User: The target is a TetR family transcriptional regulator from Brevibacillus.

Target sequence: MTDIKAIWQDETLEPNKRKLLEAALVEFSAKGYERGSTNQIVQNAGVSKGMLFHFFGNKKGLFLAIVDACIERFFAYIQTRMEAAPEDFFARFLHVNHAKMALFAEEPAIYQMAVATFFDYPEECRAEIEDREAQFNARYLPLFLDQVDTSLIKAQFDPQKALHFLLSAVEALTQKYVRENYDASDKGFAHVQSFFAELESYMEMMKVGLYKQSDSGA

Starting binder: DEVMKLTYKFLKDVMEEAGKVTKDSDLEKFKEIIRKKNKEVLEKSKEEDKKLLEKTFKLLNDEVDKAKSVKQAKKVVMPMAFMMASL

Predicted complex (target, then binder):
């Protein structure tokens, strides 16, 4: 736990590179990409700007290196907790979000980088961030699904298609209400509010429609 | 998971009540709505969950307290809501 600021646990990591990564995490988590300053980063790290360009190429390269490190920390944290997770899909959904809440509460810089990357990302980094989102989902969804108990799914449904449908519905709601139209205006705020209402409705509809009922209409 | 259900209700209530605040002259009212809802959740929570909830609320409150406009404050709250309610 105490050395699990372990984003930088690579023992082979060059000391100046480590100093740059540590200072960059502080700067970008606090200010995001646009307002983050490479001059401030090198000053705080106690290294030259030439060293920054040697290791990372430019500001974007450094930012994306921090993003990648945070993603790996997220997976290191989540993976161990998914092995003990409930097998029921809906309980598992709550479990993983509990684990995310715990990670963010314990390591606020991870939360702040997630915001700076996936909610406030700059247009300059759009393609690279979209690629990382796709790779993240390709890695994350199998972790969530791996031990889901399908025995409660009604016998008339193919269990794998039923699970895929559940995940697709959550992803579609996320895309519709948050990702495509994210904006820090009143309209954006109402979209997230609607997301909660729709998520509840869809989760209930899917539970009743796909799962065996404890009270089968008596 | 009772703590997550309380968290979801908190987020829904904040989005509803704080969402009605639109003028920057009411920025402190926005912040007070969030703090009031934090307190209500903590009072309803099991003792074993209070430490996690306190840390989570501190993360949110620290970011909201930096806001200098209602637009900025809403921008802070939205990612927390999304990340806690999505897969």
């Amino acid at each position: 736990m105490t050395d699990i600021k372990a984003i930088w646990q690579d023992e082979t990591l060059e000391p100046n590179k480590r100093k740059l990564l540590e200072a960059a995490l502080v700067e970008f988590s606090a200010k995001g990409y646009e307002r983050g300053s490479t001059n401030q980063i090198v000053q705080n790290a106690g290294v030259s700007k030439g060293m920054l360009f040697h290791f990372f190429g430019n500001k974007k390269g450094l930012f994306l290196a921090i993003v990648d490190a945070c993603i790996e920390r997220f997976f290191a944290y989540i993976q161990t907790r998914m092995e003990a997770a409930p097998e029921d899909f809906f309980a598992r959904f709550l479990h993983v979000n509990h684990a995310k809440m715990a990670l963010f509460a314990e390591e606020p810089a991870i939360y702040q980088m997630a915001v700076a990357t996936f909610f406030d990302y700059p247009e300059e980094c759009r393609a690279e961030i979209e690629d990382r989102e796709a790779q993240f989902n390709a890695r994350y969804l199998p972790l969530f699904l791996d031990q889901v108990d399908t025995s409660l799914i009604k016998a008339q449904f193919d269990p794998q298609k039923a699970l895929h449908f559940l995940l697709s519905a959550v992803e579609a709601l996320t895309q519709k209400y948050v990702r495509e139209n994210y904006d820090a205006s009143d309209k954006g705020f109402a979209h997230v509010q609607s997301f909660f209402a729709e998520l509840e409705s869809y989760m209930e509809m899917m539970k009743v429609g796909l799962y065996k009922q404890s009270d089968s209409g008596a | 998971d009772e703590v997550m259900k309380l968290t979801y209700k908190f987020l829904k209530d904040v989005m509803e009540e704080a969402g009605k605040v639109t003028k920057d002259s009411d920025l402190e009212k926005f912040k007070e709505i969030i703090r009031k809802k934090n307190k209500e959740v903590l009072e309803k929570s099991k003792e074993e969950d209070k430490k996690l909830l306190e840390k989570t609320f501190k993360l949110l409150n620290d970011e909201v307290d930096k806001a200098k406009s209602v637009k900025q404050a809403k921008k802070v709250v939205m990612p927390m809501a999304f990340m806690m309610a999505s897969l």

Advisor: Every structure and binding change here is a computed prediction, not a measurement.

User: Binder Phe82 packs against target Phe119, Thr174 and Val178. Does F82Y make this a better binder?

Advisor: No, a far worse one is predicted. Tyr82 only grazes target Asn181, and other binder residues lose packing too. The added hydroxyl probably suits this largely nonpolar site poorly.

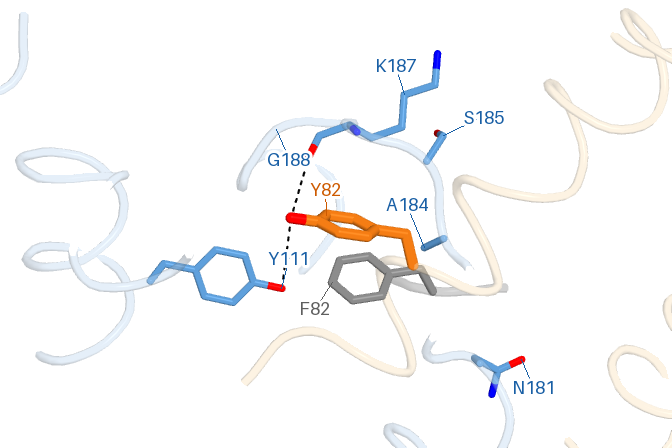
F82Y near target Tyr111, Asn181 and Ala184, with the old binder overlaid on the new pose (old side chain gray, new orange, target blue). Dashes in these pictures mark polar contacts in a single prediction; only those that persist from model to model count as bonds in the text.

User: Binder Glu16 skims target Gln193. What is your verdict on E16K: help, hindrance or neither?

Advisor: A large predicted hindrance. Lys16 also just skims Gln193. Elsewhere, binder Leu87 gains a backbone hydrogen bond to target Lys100 and binder Phe82 leaves target Thr174, but these shifts hardly explain the drop.

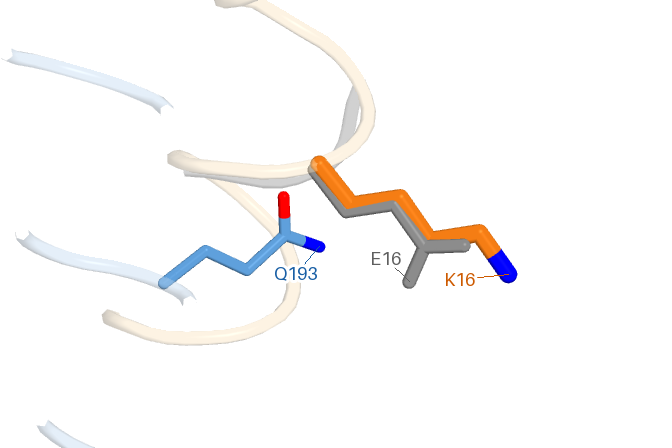
E16K beside target Gln193.

User: Binder Met78 contacts target Tyr182, Gly188, Phe189 and Val192. Binder Met83 contacts target Phe104, Tyr111, Ala114 and Phe119, and its backbone hydrogen-bonds to Lys100. Does the M78I+M83W variant lose affinity?

Advisor: Yes, predicted affinity falls sharply, and the binder cannot be placed reliably. Branched isoleucine or bulky tryptophan may not fit where flexible methionine does, though neither can be blamed individually.

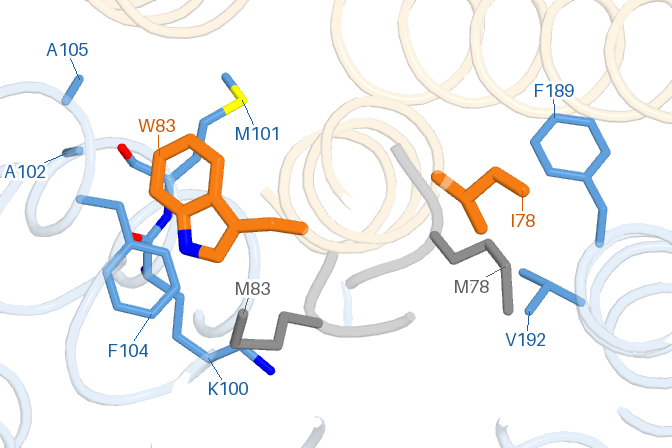
M78I+M83W overlaid on the reference pose, near target Lys100, Phe104, Phe189 and Val192.

User: Binder Met84 lies against target Lys100, Met101 and Phe104, with a backbone hydrogen bond to Asn97. Would swapping in M84N be an upgrade?

Advisor: No, a steep predicted downgrade, with an uncertain binding position. Short, polar asparagine probably cannot replace methionine's hydrophobic packing.

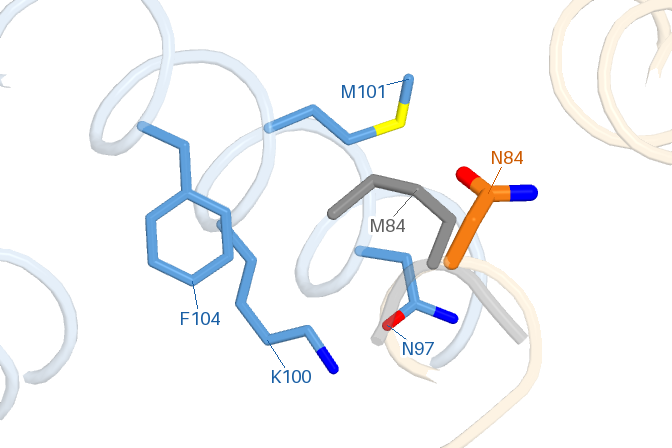
M84N among target Asn97, Lys100, Met101 and Phe104.

User: Back to binder Met83, among the rings of target Phe104, Tyr111 and Phe119. Does M83Q alone sacrifice binding strength?

Advisor: Yes, much of the predicted strength goes, and no dependable pose emerges. Glutamine is about methionine's size, so its polar amide is the likely problem in this greasy pocket.

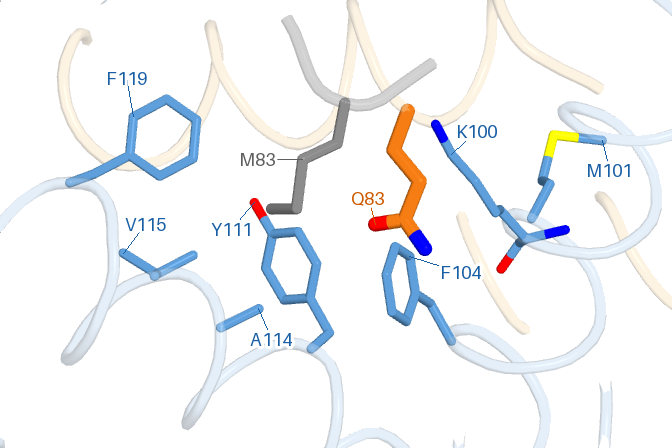
M83Q overlaid on the reference pose, near target Phe104, Tyr111, Ala114 and Phe119.

User: Binder Met15 rests on target Phe189, Val192 and Gln193. Does M15A leave the target bound more firmly than the reference does?

Advisor: Yes, more firmly in the model, so this design becomes the reference. Ala15 keeps Phe189 and Val192. Binder Tyr8 trades its hydrogen bond to target Asn97 for packing on Phe196, binder Glu16 settles against target Gln193, and binder Phe82 gains target Tyr177 while losing Thr174. The smaller side chain may let the first helix sit closer.

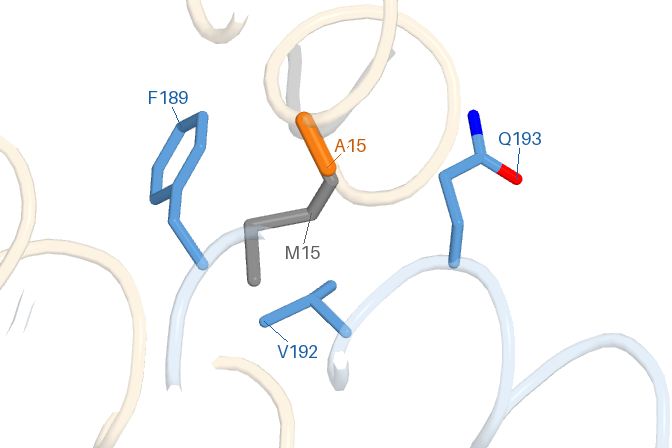
M15A facing target Phe189, Val192 and Gln193.

User: At the binder's tail, Ser86 hydrogen-bonds through its backbone to target Asn97 and Lys100, and Leu87 nestles against target Phe93, Tyr140 and Phe144. Does S86T+L87F make a better binder?

Advisor: No, a much worse one is expected, with no trustworthy pose. Phenylalanine could crowd the aromatic pocket, or branched threonine could distort the tail; the pairing leaves the cause open.

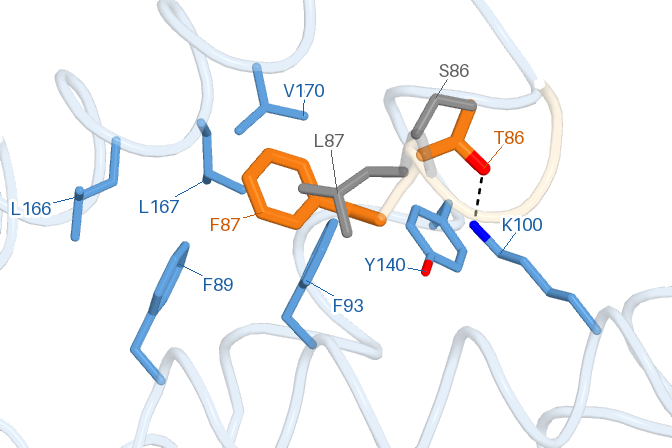
S86T+L87F near target Phe93, Lys100, Tyr140 and Leu167.

User: With Ala15 in place, binder Phe82 touches target Phe119, Tyr177, Val178, Val192 and Phe195. Is F82Y now a help, a hindrance or neither?

Advisor: A major predicted hindrance again. Tyr82 keeps those partners except Val192, but the Tyr8 and Glu16 packing that came with M15A disappears. Both results suggest that this site tolerates a hydroxyl poorly.

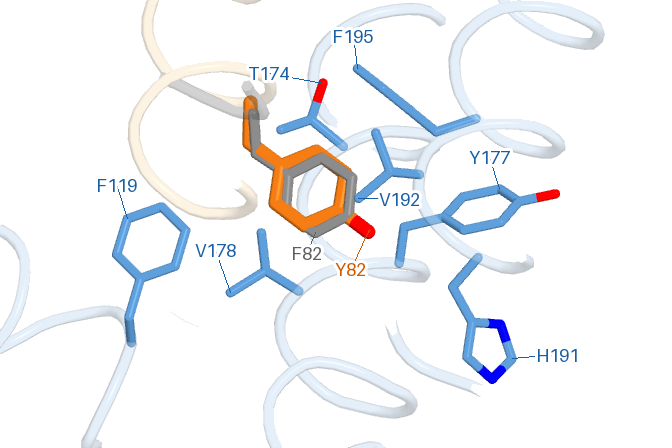
F82Y among target Phe119, Tyr177, Val178 and Phe195.

User: Binder Leu11 leans on target Phe196, while binder Val76 brushes target Tyr111. Does L11F+V76A lose affinity?

Advisor: No, it gains predicted affinity and becomes the reference, keeping M15A. Phe11 still meets Phe196, Ala76 still brushes Tyr111, and binder Ala15 shifts from target Phe189 to Gln193. Ring-to-ring packing is a plausible reason, but either mutation could be responsible.

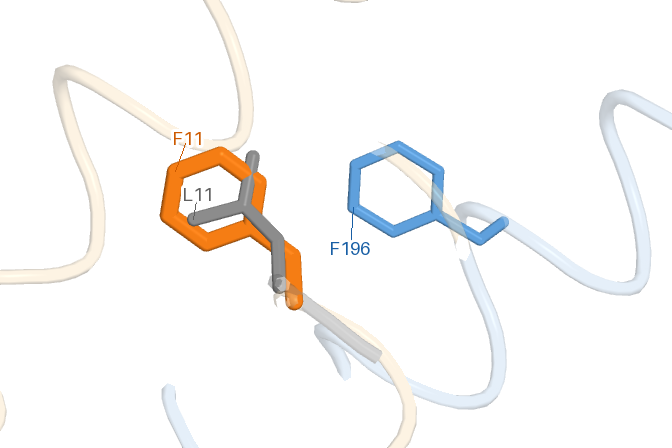
L11F against target Phe196.

User: Binder Met80 packs on target Tyr111 and hydrogen-bonds to it through the backbone. Would M80F be an upgrade?

Advisor: No, the prediction is more of a wash, so the reference stands. Phe80 keeps both interactions, suggesting that another hydrophobic side chain serves equally well.

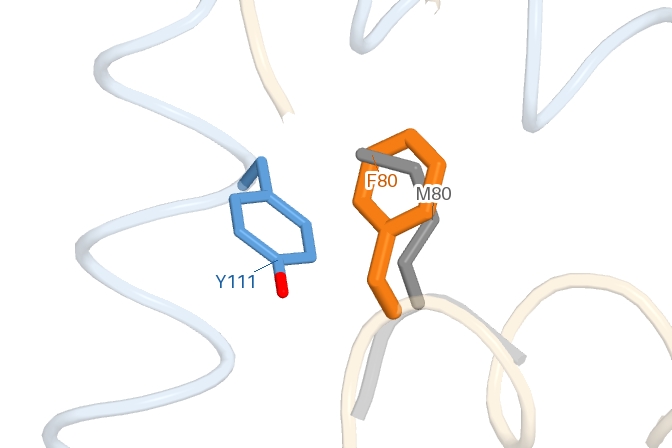
M80F beside target Tyr111.

User: Binder Ala18 hardly reaches target Phe189, and Met80 sits on target Tyr111. Does A18G+M80F sacrifice strength?

Advisor: No, predicted strength is roughly preserved, and the reference stays. Both positions keep their contacts, though binder Lys55 slips off target Ala105. Ala18's methyl group apparently contributes little.

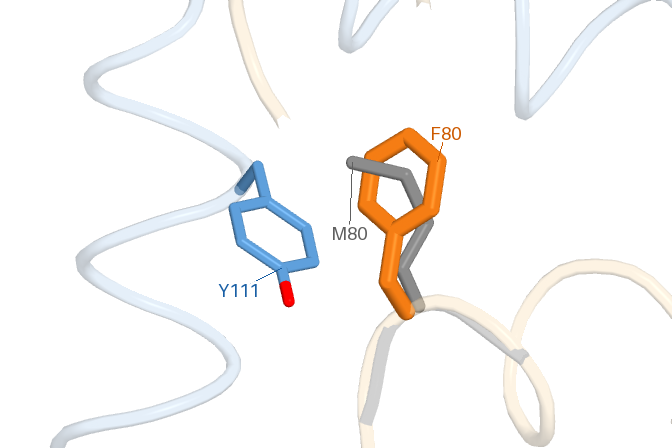
M80F, from the A18G+M80F design, with target Tyr111.

User: Binder Phe30 touches target Phe189. Binder Lys55 lies against target Ala105 and forms a salt bridge with Glu106. Does F30I+K55E hold the target more firmly than the reference?

Advisor: No, far less firmly by prediction, and its placement is doubtful. Glu55 could repel Glu106, while losing the ring at position 30 could weaken packing. Their effects cannot be separated.

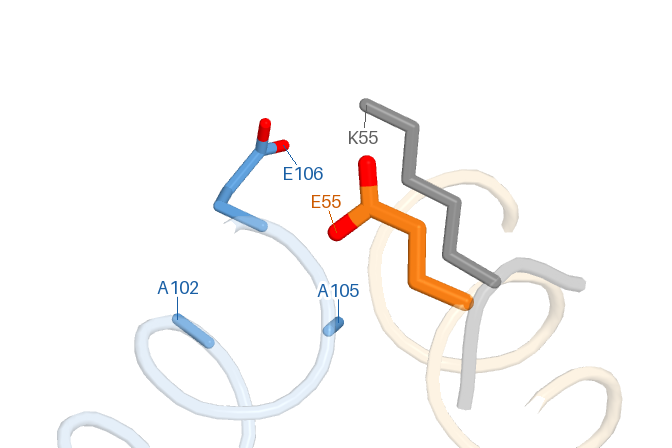
K55E overlaid on the reference pose, near target Ala102, Ala105 and Glu106.

User: Binder Lys74 lies along target Phe189. Does K74R make a better binder?

Advisor: No, it is predicted to be about the same and is not kept. Arg74 retains Phe189, adding a salt bridge to target Asp186 and a hydrogen bond to the backbone of target Ala184, while binder Met78 loses target Gly188. The new polar bonds may barely repay the cost of displacing water.

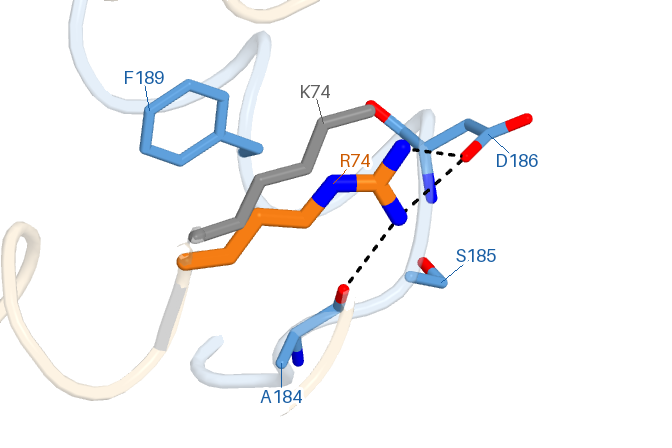
K74R near target Ala184, Asp186 and Phe189.

User: Binder Met80 contacts target Tyr111, and binder Ala81 contacts target Phe196. How do you judge M80I+A81V: help, hindrance or neither?

Advisor: Neither, in the model, so the reference holds. Ile80 preserves the Tyr111 interactions, Val81 additionally reaches target Val192, and binder Lys75 gains a salt bridge to target Asp183. There seems to be room for these hydrophobic replacements, without a clear benefit.

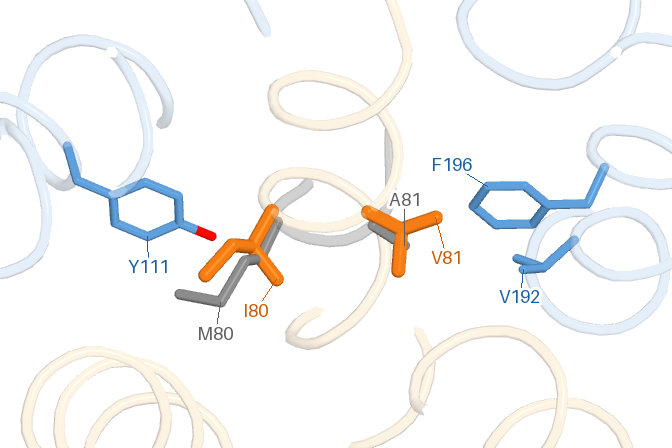
M80I+A81V with target Tyr111, Val192 and Phe196.

User: Binder Ser86 now has a backbone hydrogen bond to target Lys100. Does S86K lose affinity?

Advisor: No, predicted affinity is essentially preserved, and the reference is unchanged. Lys86 keeps that bond, which probably depends little on the side chain.

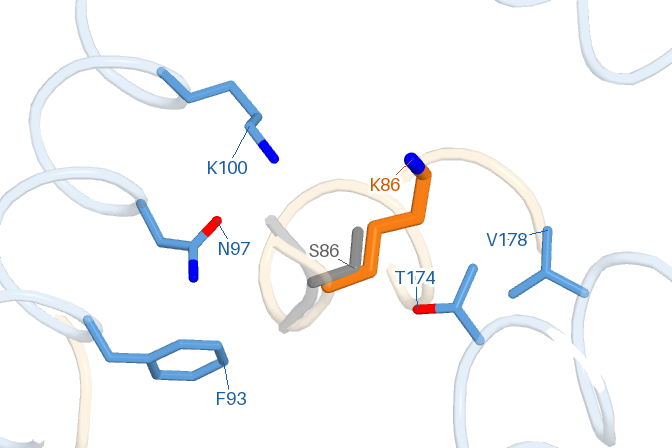
S86K near target Phe93, Asn97 and Lys100.

User: Which design is best overall, and what does this target want?

Advisor: The best carries L11F+M15A+V76A. It is predicted to bind far better than the starting binder, with a confidently modelled interface.

Final binder: DEVMKLTYKFFKDVAEEAGKVTKDSDLEKFKEIIRKKNKEVLEKSKEEDKKLLEKTFKLLNDEVDKAKSVKQAKKAVMPMAFMMASL

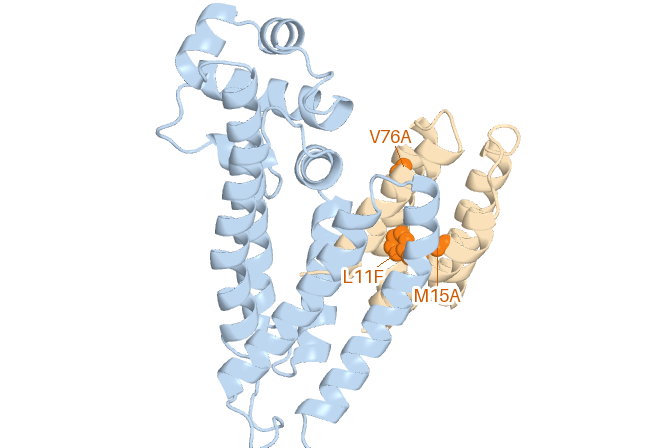
The whole final complex, with the target pale blue, the binder pale orange and the changed side chains as orange spheres.

The predictions favor a hydrophobic core from the binder's fourth helix: Phe82 against target Phe119, Val178 and Phe195, Met83 among target Phe104, Tyr111 and Phe119, and Met84 against target Met101 and Phe104. On the first helix they favor a small residue at 15, facing target Val192. Phe11 against target Phe196 is favored too, though seen only together with Ala76.

Binder position 80 accepts methionine, phenylalanine or isoleucine, 74 accepts lysine or arginine, and 86 accepts serine or lysine. Binder Met78, Leu87, Phe30 and Lys55 are safest retained, although the evidence comes only from paired mutations. The predictions argue against tyrosine at 82, polar amides at 83 or 84, and lysine at 16.